The binder covers a long strip of the flagellar protein FliJ, running along two helices and the groove between them. Leucine, valine, isoleucine, methionine and alanine lie along this surface, with charged and polar side chains around them.

Target sequence: MSSKLVSRRQRLVRVRGVQHAQAVAETVRARDEAASIEHNAQRVARVRSDLFHNDSNMMGGTLAAYREMADRLERAGKQLEGALYDARKVIDHKQEKQVEASREKEIAERLREQASARVEAQREARISAIPPHKLLRMRMMAQSGDKE

The starting design is a 78-residue minibinder with two helices: MSKKEKEKEARRAEIEALVERLEKLESKFKKAIRNGGDPEEINQKFGNLAQNLLKVIDATIEQVRRQVREAAEDDDDD

Here is the predicted structure of the unmutated complex.
């Protein structure tokens, strides 16, 4: 009876551990996506900035074309920044789920520890309840039983 | 991996490749300007590439916004 409770609690600990590991993996994946968006936003901004560094060497028609390109890159950069903001919201949500899974794992671990402690206390109570003369007789019977 | 996860990774790789091509084309712009190249042809290539980047970014933004909407739906259950 009691050992079946401990076994059930051990299985629950394992299930909660898997759920926590899955939540961690989802958080990592969300962070990697946001990092990729941020990296590309920085690269687009760099290309746009370099277009302005060439202004002193440009002719009129070429200058207008470069400014149109810089405007398109600015729009792309703003869209990437918007996507980055949204991706960070996904990170926050996944991190909240990770914290929840960690708490459920801790609860399962505490319940398993409580069940194990209860089984040990019951076992000690049973042993302590055996009268000393009965323990001695049981020990003497076990030793002499080997001779026959 | 799910089909949606593979599509998301493919879009991410496409954006990365387009940005890398923009960087390389910028380097060619600088070389061509120093060597007296034709800036009009280079600007047209740059414009086409940037327009393709915007289209792929739009698709990526819609996918991320869908993820945000799905996350908000989970919060409504509490």
């Amino acid at each position: 009876m009691s050992s079946k409770l401990v076994s059930r609690r051990q299985r629950l600990v394992r299930v909660r551990g898997v759920q926590h590991a899955q939540a961690v993996a989802e958080t990592v994946r969300a962070r990697d996506e946001a990092a990729s968006i941020e990296h590309n936003a920085q690269r687009v901004a760099r290309v746009r900035s370099d277009l302005f560094h060439n202004d002193s060497n440009m002719m009129g028609g070429t200058l207008a074309a470069y400014r149109e390109m810089a405007d398109r890159l600015e729009r792309a950069g703003k869209q990437l920044e918007g996507a980055l903001y949204d991706a960070r919201k996904v990170i926050d949500h996944k991190q909240e789920k990770q914290v929840e899974a960690s708490r459920e794992k801790e609860i399962a671990e505490r319940l398993r520890e409580q069940a194990s402690a209860r089984v040990e206390a019951q076992r000690e109570a049973r042993i302590s309840a055996i009268p000393p003369h009965k323990l001695l007789r049981m020990r003497m019977m076990a030793q002499s039983g080997d001779k026959e | 991996m799910s089909k949606k996860e593979k599509e998301k990774e493919a879009r991410r790789a496409e954006i990365e490749a387009l940005v890398e091509r923009l960087e390389k084309l910028e380097s060619k712009f600088k070389k061509a300007i120093r060597n007296g190249g034709d800036p009009e042809e280079i600007n047209q290539k740059f414009g086409n590439l940037a327009q393709n980047l915007l289209k792929v970014i739009d698709a990526t933004i819609e996918q991320v916004r869908r993820q945000v909407r799905e996350a908000a739906e989970d919060d409504d259950d509490d």

All structures and binding outcomes here are computed, and none has been tested by experiment. Each trial makes one or more replacements in the template, the best design so far, and is compared with it.

## Trial 1

K8→R/G47→D/Q67→F leaves predicted binding about the same. Binder position 8 is in the first helix, and 47 and 67 are in the second. Neither the starting design nor this variant can be placed reliably on FliJ, so there are no contacts to interpret. The starting design remains the template.

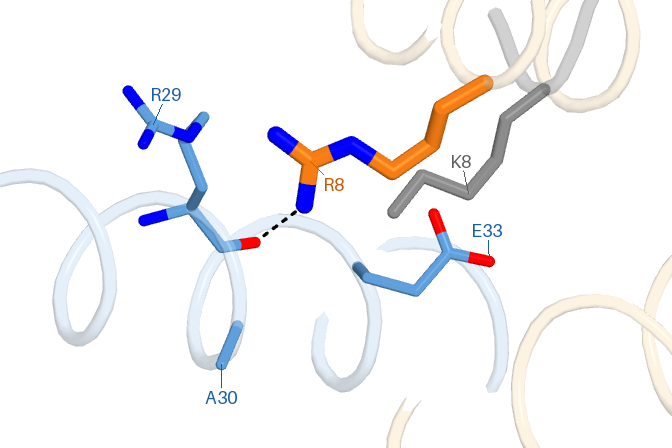
K8→R near target R29, A30 and E33, with the old side chain in gray, the new one in orange and target residues in blue. The close-ups each come from a single predicted structure, whose polar contacts are dashed; the description keeps to bonds found in a majority of the models.

## Trial 2

R12→W/I57→H is predicted to impair binding and is dropped. The first helix trades a positive charge for a bulky ring, and the second trades a hydrocarbon side chain for a polar one. With the pose still uncertain, the loss cannot be traced to either.

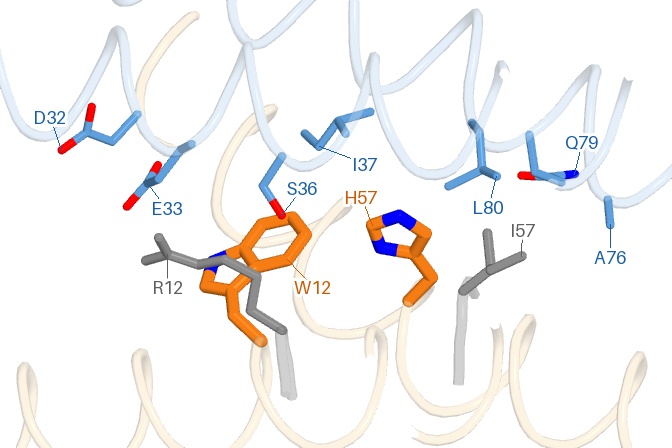
R12→W/I57→H with target D32, E33, S36, I37, A76, Q79 and L80.

## Trial 3

With E23→L/F29→K, predicted binding is weaker. Both replacements lie in the binder's first helix, one removing an acid and the other turning an aromatic residue into a charged one. No dependable pose is available to explain the result, and neither is kept.

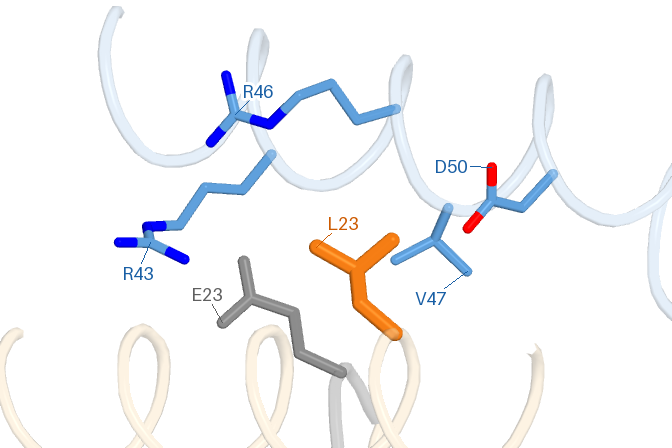
E23→L with target R43, R46, V47 and D50.

## Trial 4

I57→V/A71→I comes out about level in the prediction. The variant does, however, take up a defined position on FliJ. Along the binder's second helix, V57 rests against target Q79 and L80, and I71 against target V90 and H93. These contacts bring no clear advantage, so the template stands.

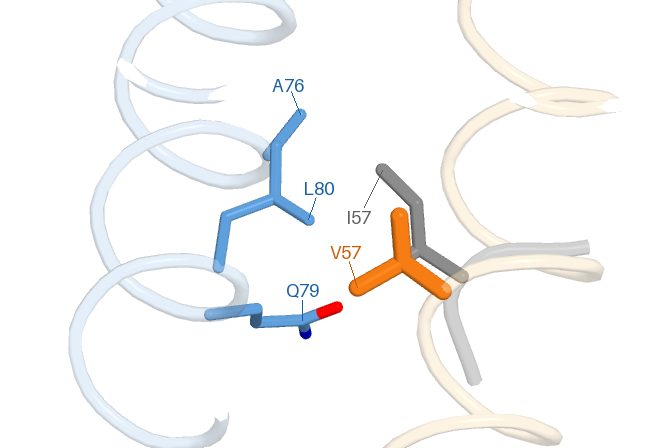
I57→V with target A76, Q79 and L80.

## Trial 5

E23→D gives a predicted loss and is discarded. The binder keeps its negative charge here, on a side chain one carbon shorter. Reduced reach or aspartate's poorer fit to a helix could be responsible, but the pose is too uncertain to say.

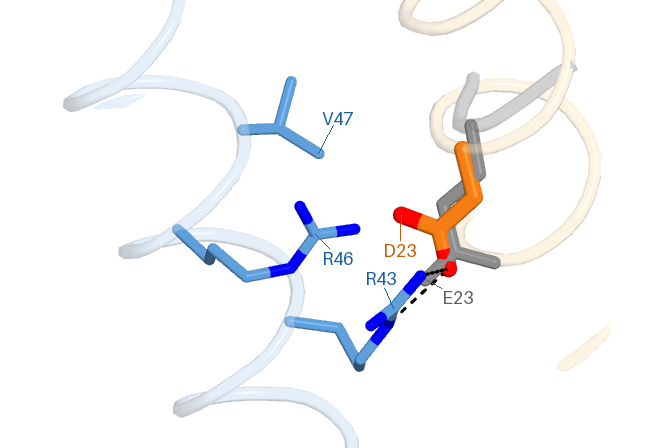
E23→D with target R43, R46 and V47.

## Trial 6

E23→L on its own comes out behind in the prediction, again without a reliable pose. Leucine suits a helix well, so helix preference alone would not explain both single replacements. The starting design may need glutamate's combination of length and charge, and E23 stays.

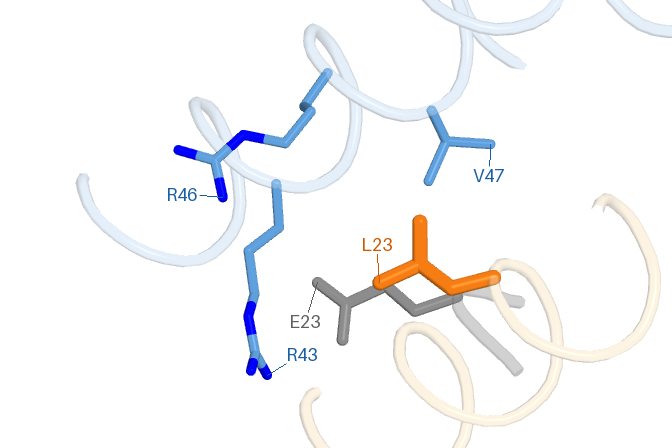
E23→L with target R43, R46 and V47.

## Trial 7

I57→V/T60→Q is predicted to improve binding and becomes the template. The binder now has a defined pose, with V57 against target Q79 and L80. Q60, about a turn further along the second helix, forms a hydrogen bond with target E33 and lies against target I37.

Glutamine reaches further than threonine, and suits a spot where an acid sits beside a hydrophobic residue. V57 is common to both variants that have found a pose, so it may help seat the helix while Q60 adds a polar contact, though neither is tested alone.

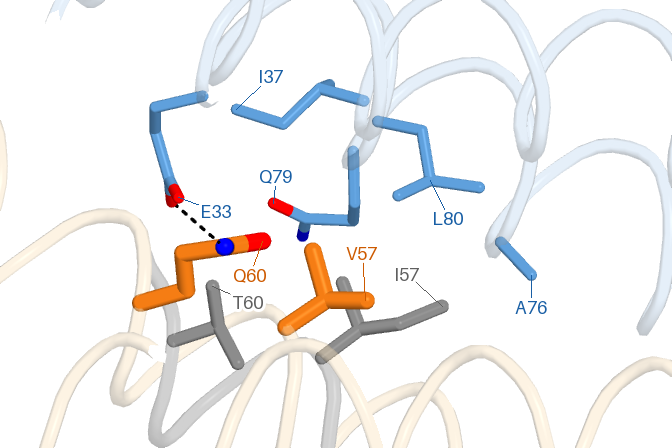
I57→V/T60→Q with target E33, I37, A76, Q79 and L80.

## Trial 8

L54→A makes little difference to predicted binding and is not adopted. The leucine, midway along the binder's second helix, lies against target R75, A76 and Q79, whereas alanine only grazes Q79. Packing against this largely polar patch appears to contribute little.

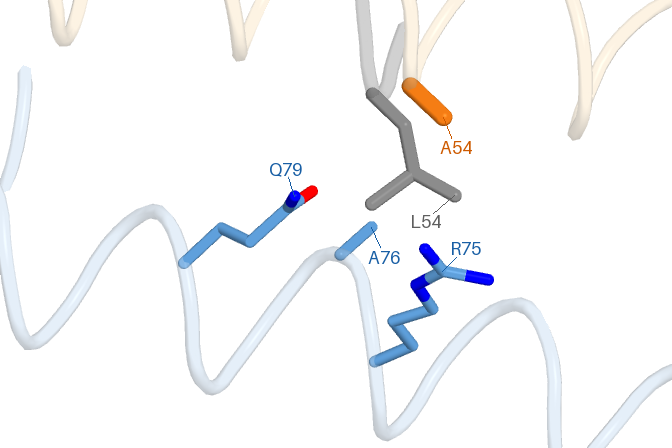
L54→A with target R75, A76 and Q79.

## Trial 9

For E23→L/A71→F, the prediction shows no real change. Binder L23 keeps the contact with target V47 but gives up the glutamate's salt bridge to target R43. Binder E20 picks up that arginine, which may explain why losing E23 is tolerated this time. Binder F71 adds target V90 to the alanine's contact with H93. The template is unchanged.

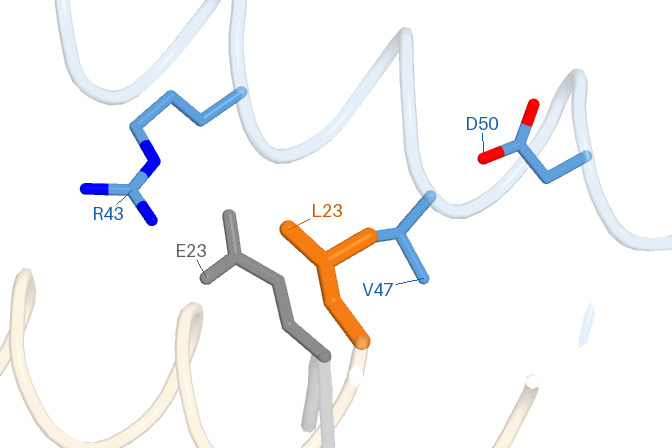
E23→L with target R43, V47 and D50.

## Trial 10

F29→Y/N43→G/I61→F brings a large predicted gain, and all three are carried forward. In the binder's first helix, F29 lies against target A65, Y66 and M69, while the tyrosine keeps only Y66. Position 43, early in the second helix, is marginal to the interface before and after. F61 spreads over target Q79, G82 and A83, where isoleucine meets only A83; the small glycine and alanine plausibly leave room for a ring.

Elsewhere, binder E26 meets target D50, binder K30 forms a salt bridge with that same aspartate, and binder A50 reaches target L73. Some packing by binder V19, F46 and L54 is lost. The gain may come from this wider adjustment, and no single replacement can take the credit.

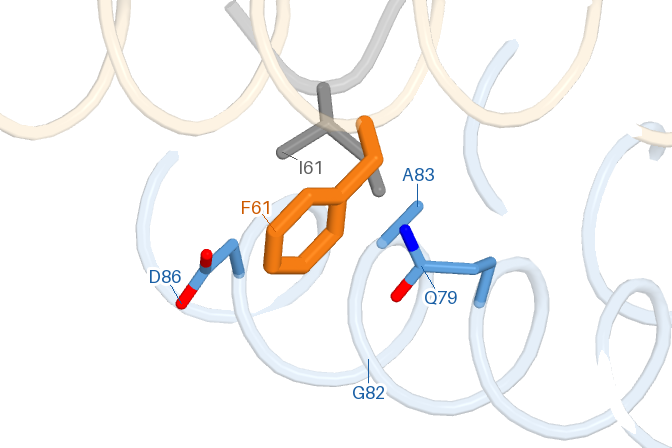
I61→F with target Q79, G82, A83 and D86.

## Trial 11

Predicted binding is stronger with F46→L, which joins the template. The phenylalanine, in the binder's second helix, touches target V47, L51 and M69, while leucine retains only M69. The contacts alone do not explain the gain. Perhaps a smaller, more flexible hydrophobic side chain lets the helices settle together more comfortably.

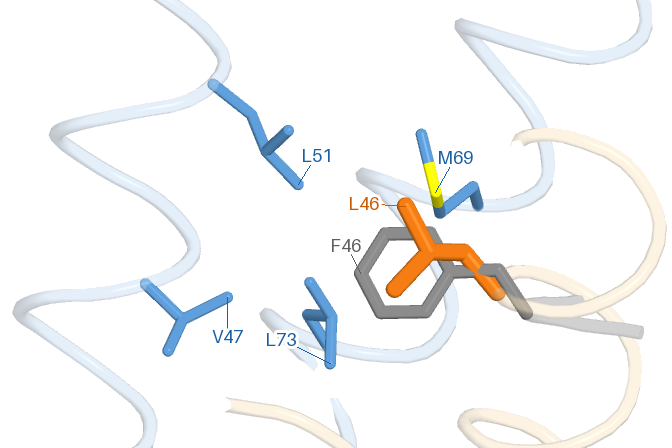
F46→L with target V47, L51, M69 and L73.

## Trial 12

K24→E/A50→I/A71→I neither improves nor impairs predicted binding appreciably. Binder position 24 makes no lasting contact with either charge. I50 adds target M69 to the alanine's contacts with R72 and L73, and I71 reaches target V90 as well as H93.

Meanwhile, binder L22 leaves target L73, binder L46 leaves target M69, and the backbone of binder G47 loses a hydrogen bond to target R72. Gains and losses may cancel, and the template stays as it is.

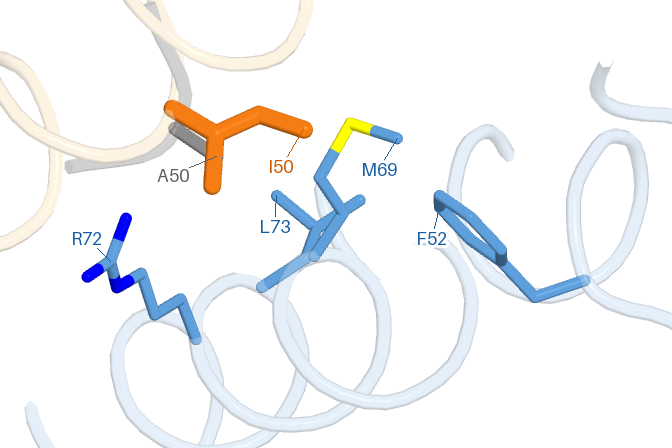
A50→I with target F52, M69, R72 and L73.

## Trial 13

E23→W/L54→W/Q60→L comes out far behind in the prediction and is set aside. In the template, binder E23 forms salt bridges with target R43 and R46, binder L54 touches target R75 and A76, and binder Q60 lies against target I37. The variant has no reliable pose. Crowding by the tryptophans, the missing charge and the loss of glutamine's polar tip are all possible causes.

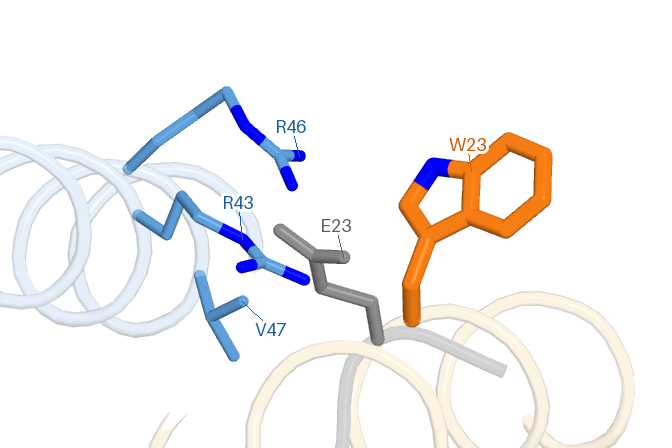
E23→W, with the variant laid onto the earlier design's pose, beside target R43, R46 and V47.

## Trial 14

A50→I/F61→V comes out ahead in the prediction and becomes the template. Binder I50 sits among target V47, M69 and L73, a hydrophobic cluster well suited to isoleucine, where alanine meets R72 and L73. Binder V61 keeps only target Q79 from the ring's contacts.

The pose also shifts. Binder E5 and K8 lose their salt bridges to target R29 and E33, and binder R12 moves in to pair with E33, close to the like charge of R29. Since A50→I brings no gain in the combination of trial 12, the benefit may depend on trimming position 61 at the same time.

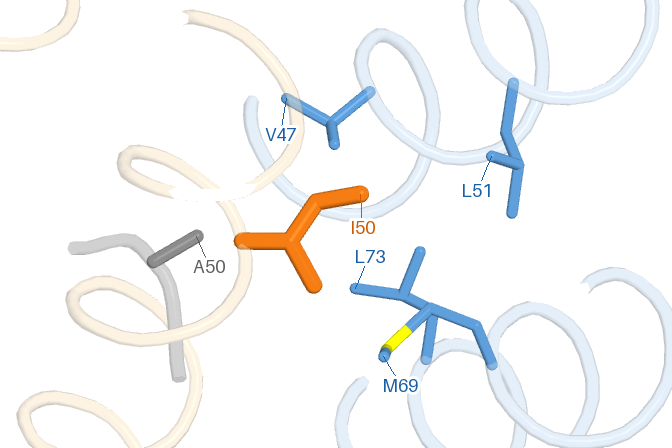
A50→I, with the old binder laid onto the new pose, beside target V47, L51, M69 and L73.

## Trial 15

L22→F/L53→F/V61→W causes a large predicted loss and is not kept. In the template, binder L22 touches target R43, binder L53 fits against target R43, V44 and V47, and binder V61 meets target Q79. With aromatic rings at all three, the binder can no longer be placed reliably. Overfilling is a reasonable inference, though it cannot be pinned on one position, and 61 has already accommodated phenylalanine.

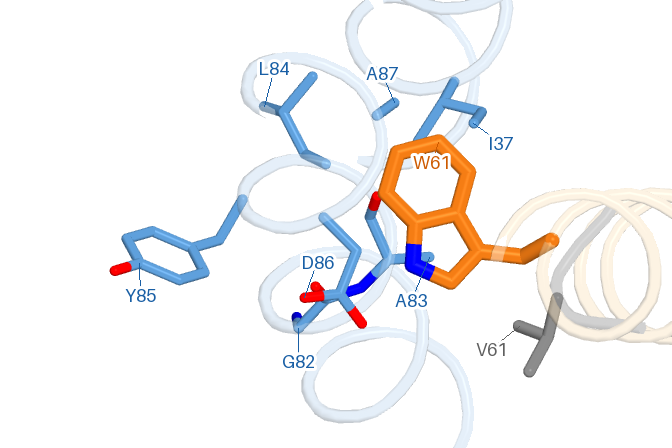
V61→W, with the variant laid onto the earlier design's pose, beside target I37, G82, A83, L84, Y85, D86 and A87.

## Trial 16

After R12→A, predicted binding is essentially unchanged. The binder's arginine forms a salt bridge with target E33 but also lies against the positively charged target R29, while alanine makes no persistent contact. Attraction and repulsion may roughly balance here. The template keeps R12.

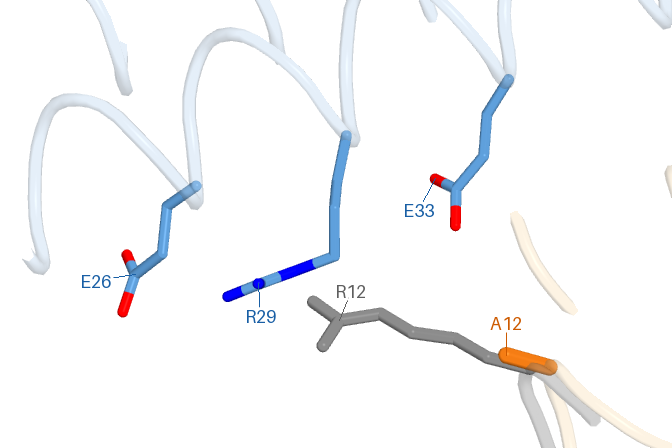
R12→A with target E26, R29 and E33.

## Trial 17

D75→H has no appreciable effect on predicted binding and is not retained. Near the binder's C-terminus, either residue only brushes target H93. Binder D74 gains a contact with target K97, but this edge of the interface seems to matter little.

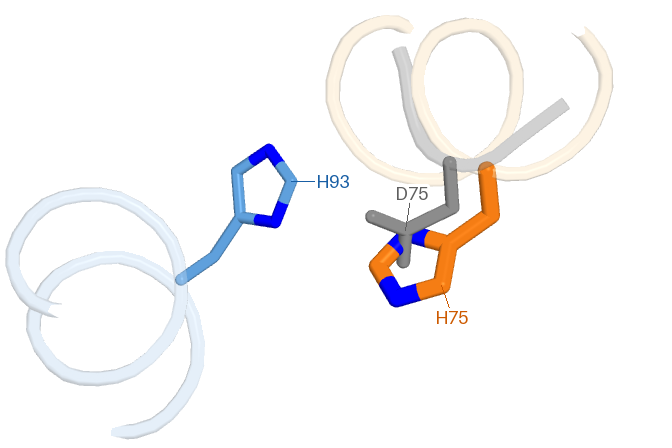
D75→H with target H93.

## Trial 18

A71→I/D74→E ends up level with the template in the prediction. Binder I71 again adds target V90 to its contact with H93, and binder E74 preserves the aspartate's hydrogen bond to H93. Longer side chains at this end of the helix offer no evident benefit, so neither is adopted.

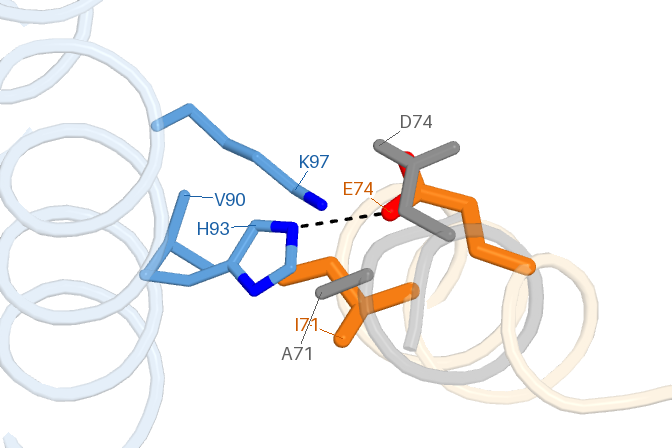
A71→I/D74→E with target V90, H93 and K97.

## What FliJ wants from a binder

The best design overall comes from trial 14 and carries F29→Y/N43→G/F46→L/A50→I/I57→V/T60→Q/I61→V. Its predicted binding is far stronger than that of the starting design, and its interface is modelled with confidence.

Final sequence: MSKKEKEKEARRAEIEALVERLEKLESKYKKAIRNGGDPEEIGQKLGNLIQNLLKVVDAQVEQVRRQVREAAEDDDDD

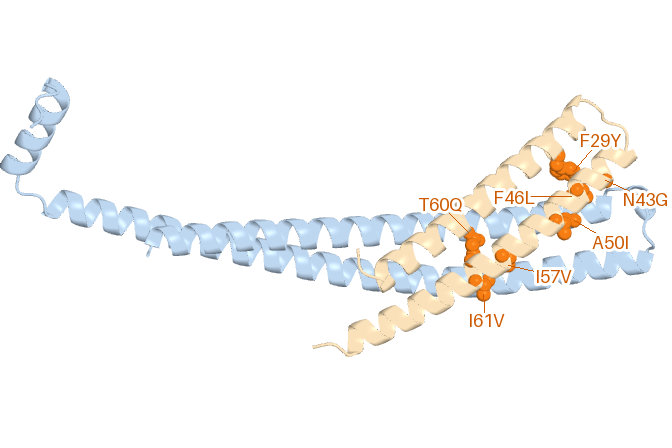
The whole final complex, with the target in pale blue, the binder in pale orange and side chains that differ from the start as orange spheres.

The predictions favor a row of medium-sized aliphatic side chains along the binder's second helix. L46, L49, I50 and L53 cover the hydrophobic patch formed by target V44, V47, L51, M69 and L73. Binder V57 meets target A76 and L80, and binder V61 and V64 continue the row over target Q79, A83 and A87. Binder P39 and I42 hold target M58 at one end.

Alongside this row, the favored design matches the target's polar groups. Binder Q60 forms hydrogen bonds with target S36 and N40, binder Q67 with target E33, and binder Y29 with target D50. An acid on the first helix faces target R43 and R46, a role played by E23 in earlier templates and E26 in the last. Apart from Y29 and Q60, which arrive with other replacements, the final polar partners are inherited from the start, so their individual value remains uncertain.

The predictions argue against adding several aromatic residues at once along the contact face, or removing the acid opposite the target's arginines with nothing to take its place. The replacements tried at binder positions 12, 71, 74 and 75 offer no predicted gain, even when they add contacts. Fit through the middle of the interface appears to matter more than extra contact at its ends.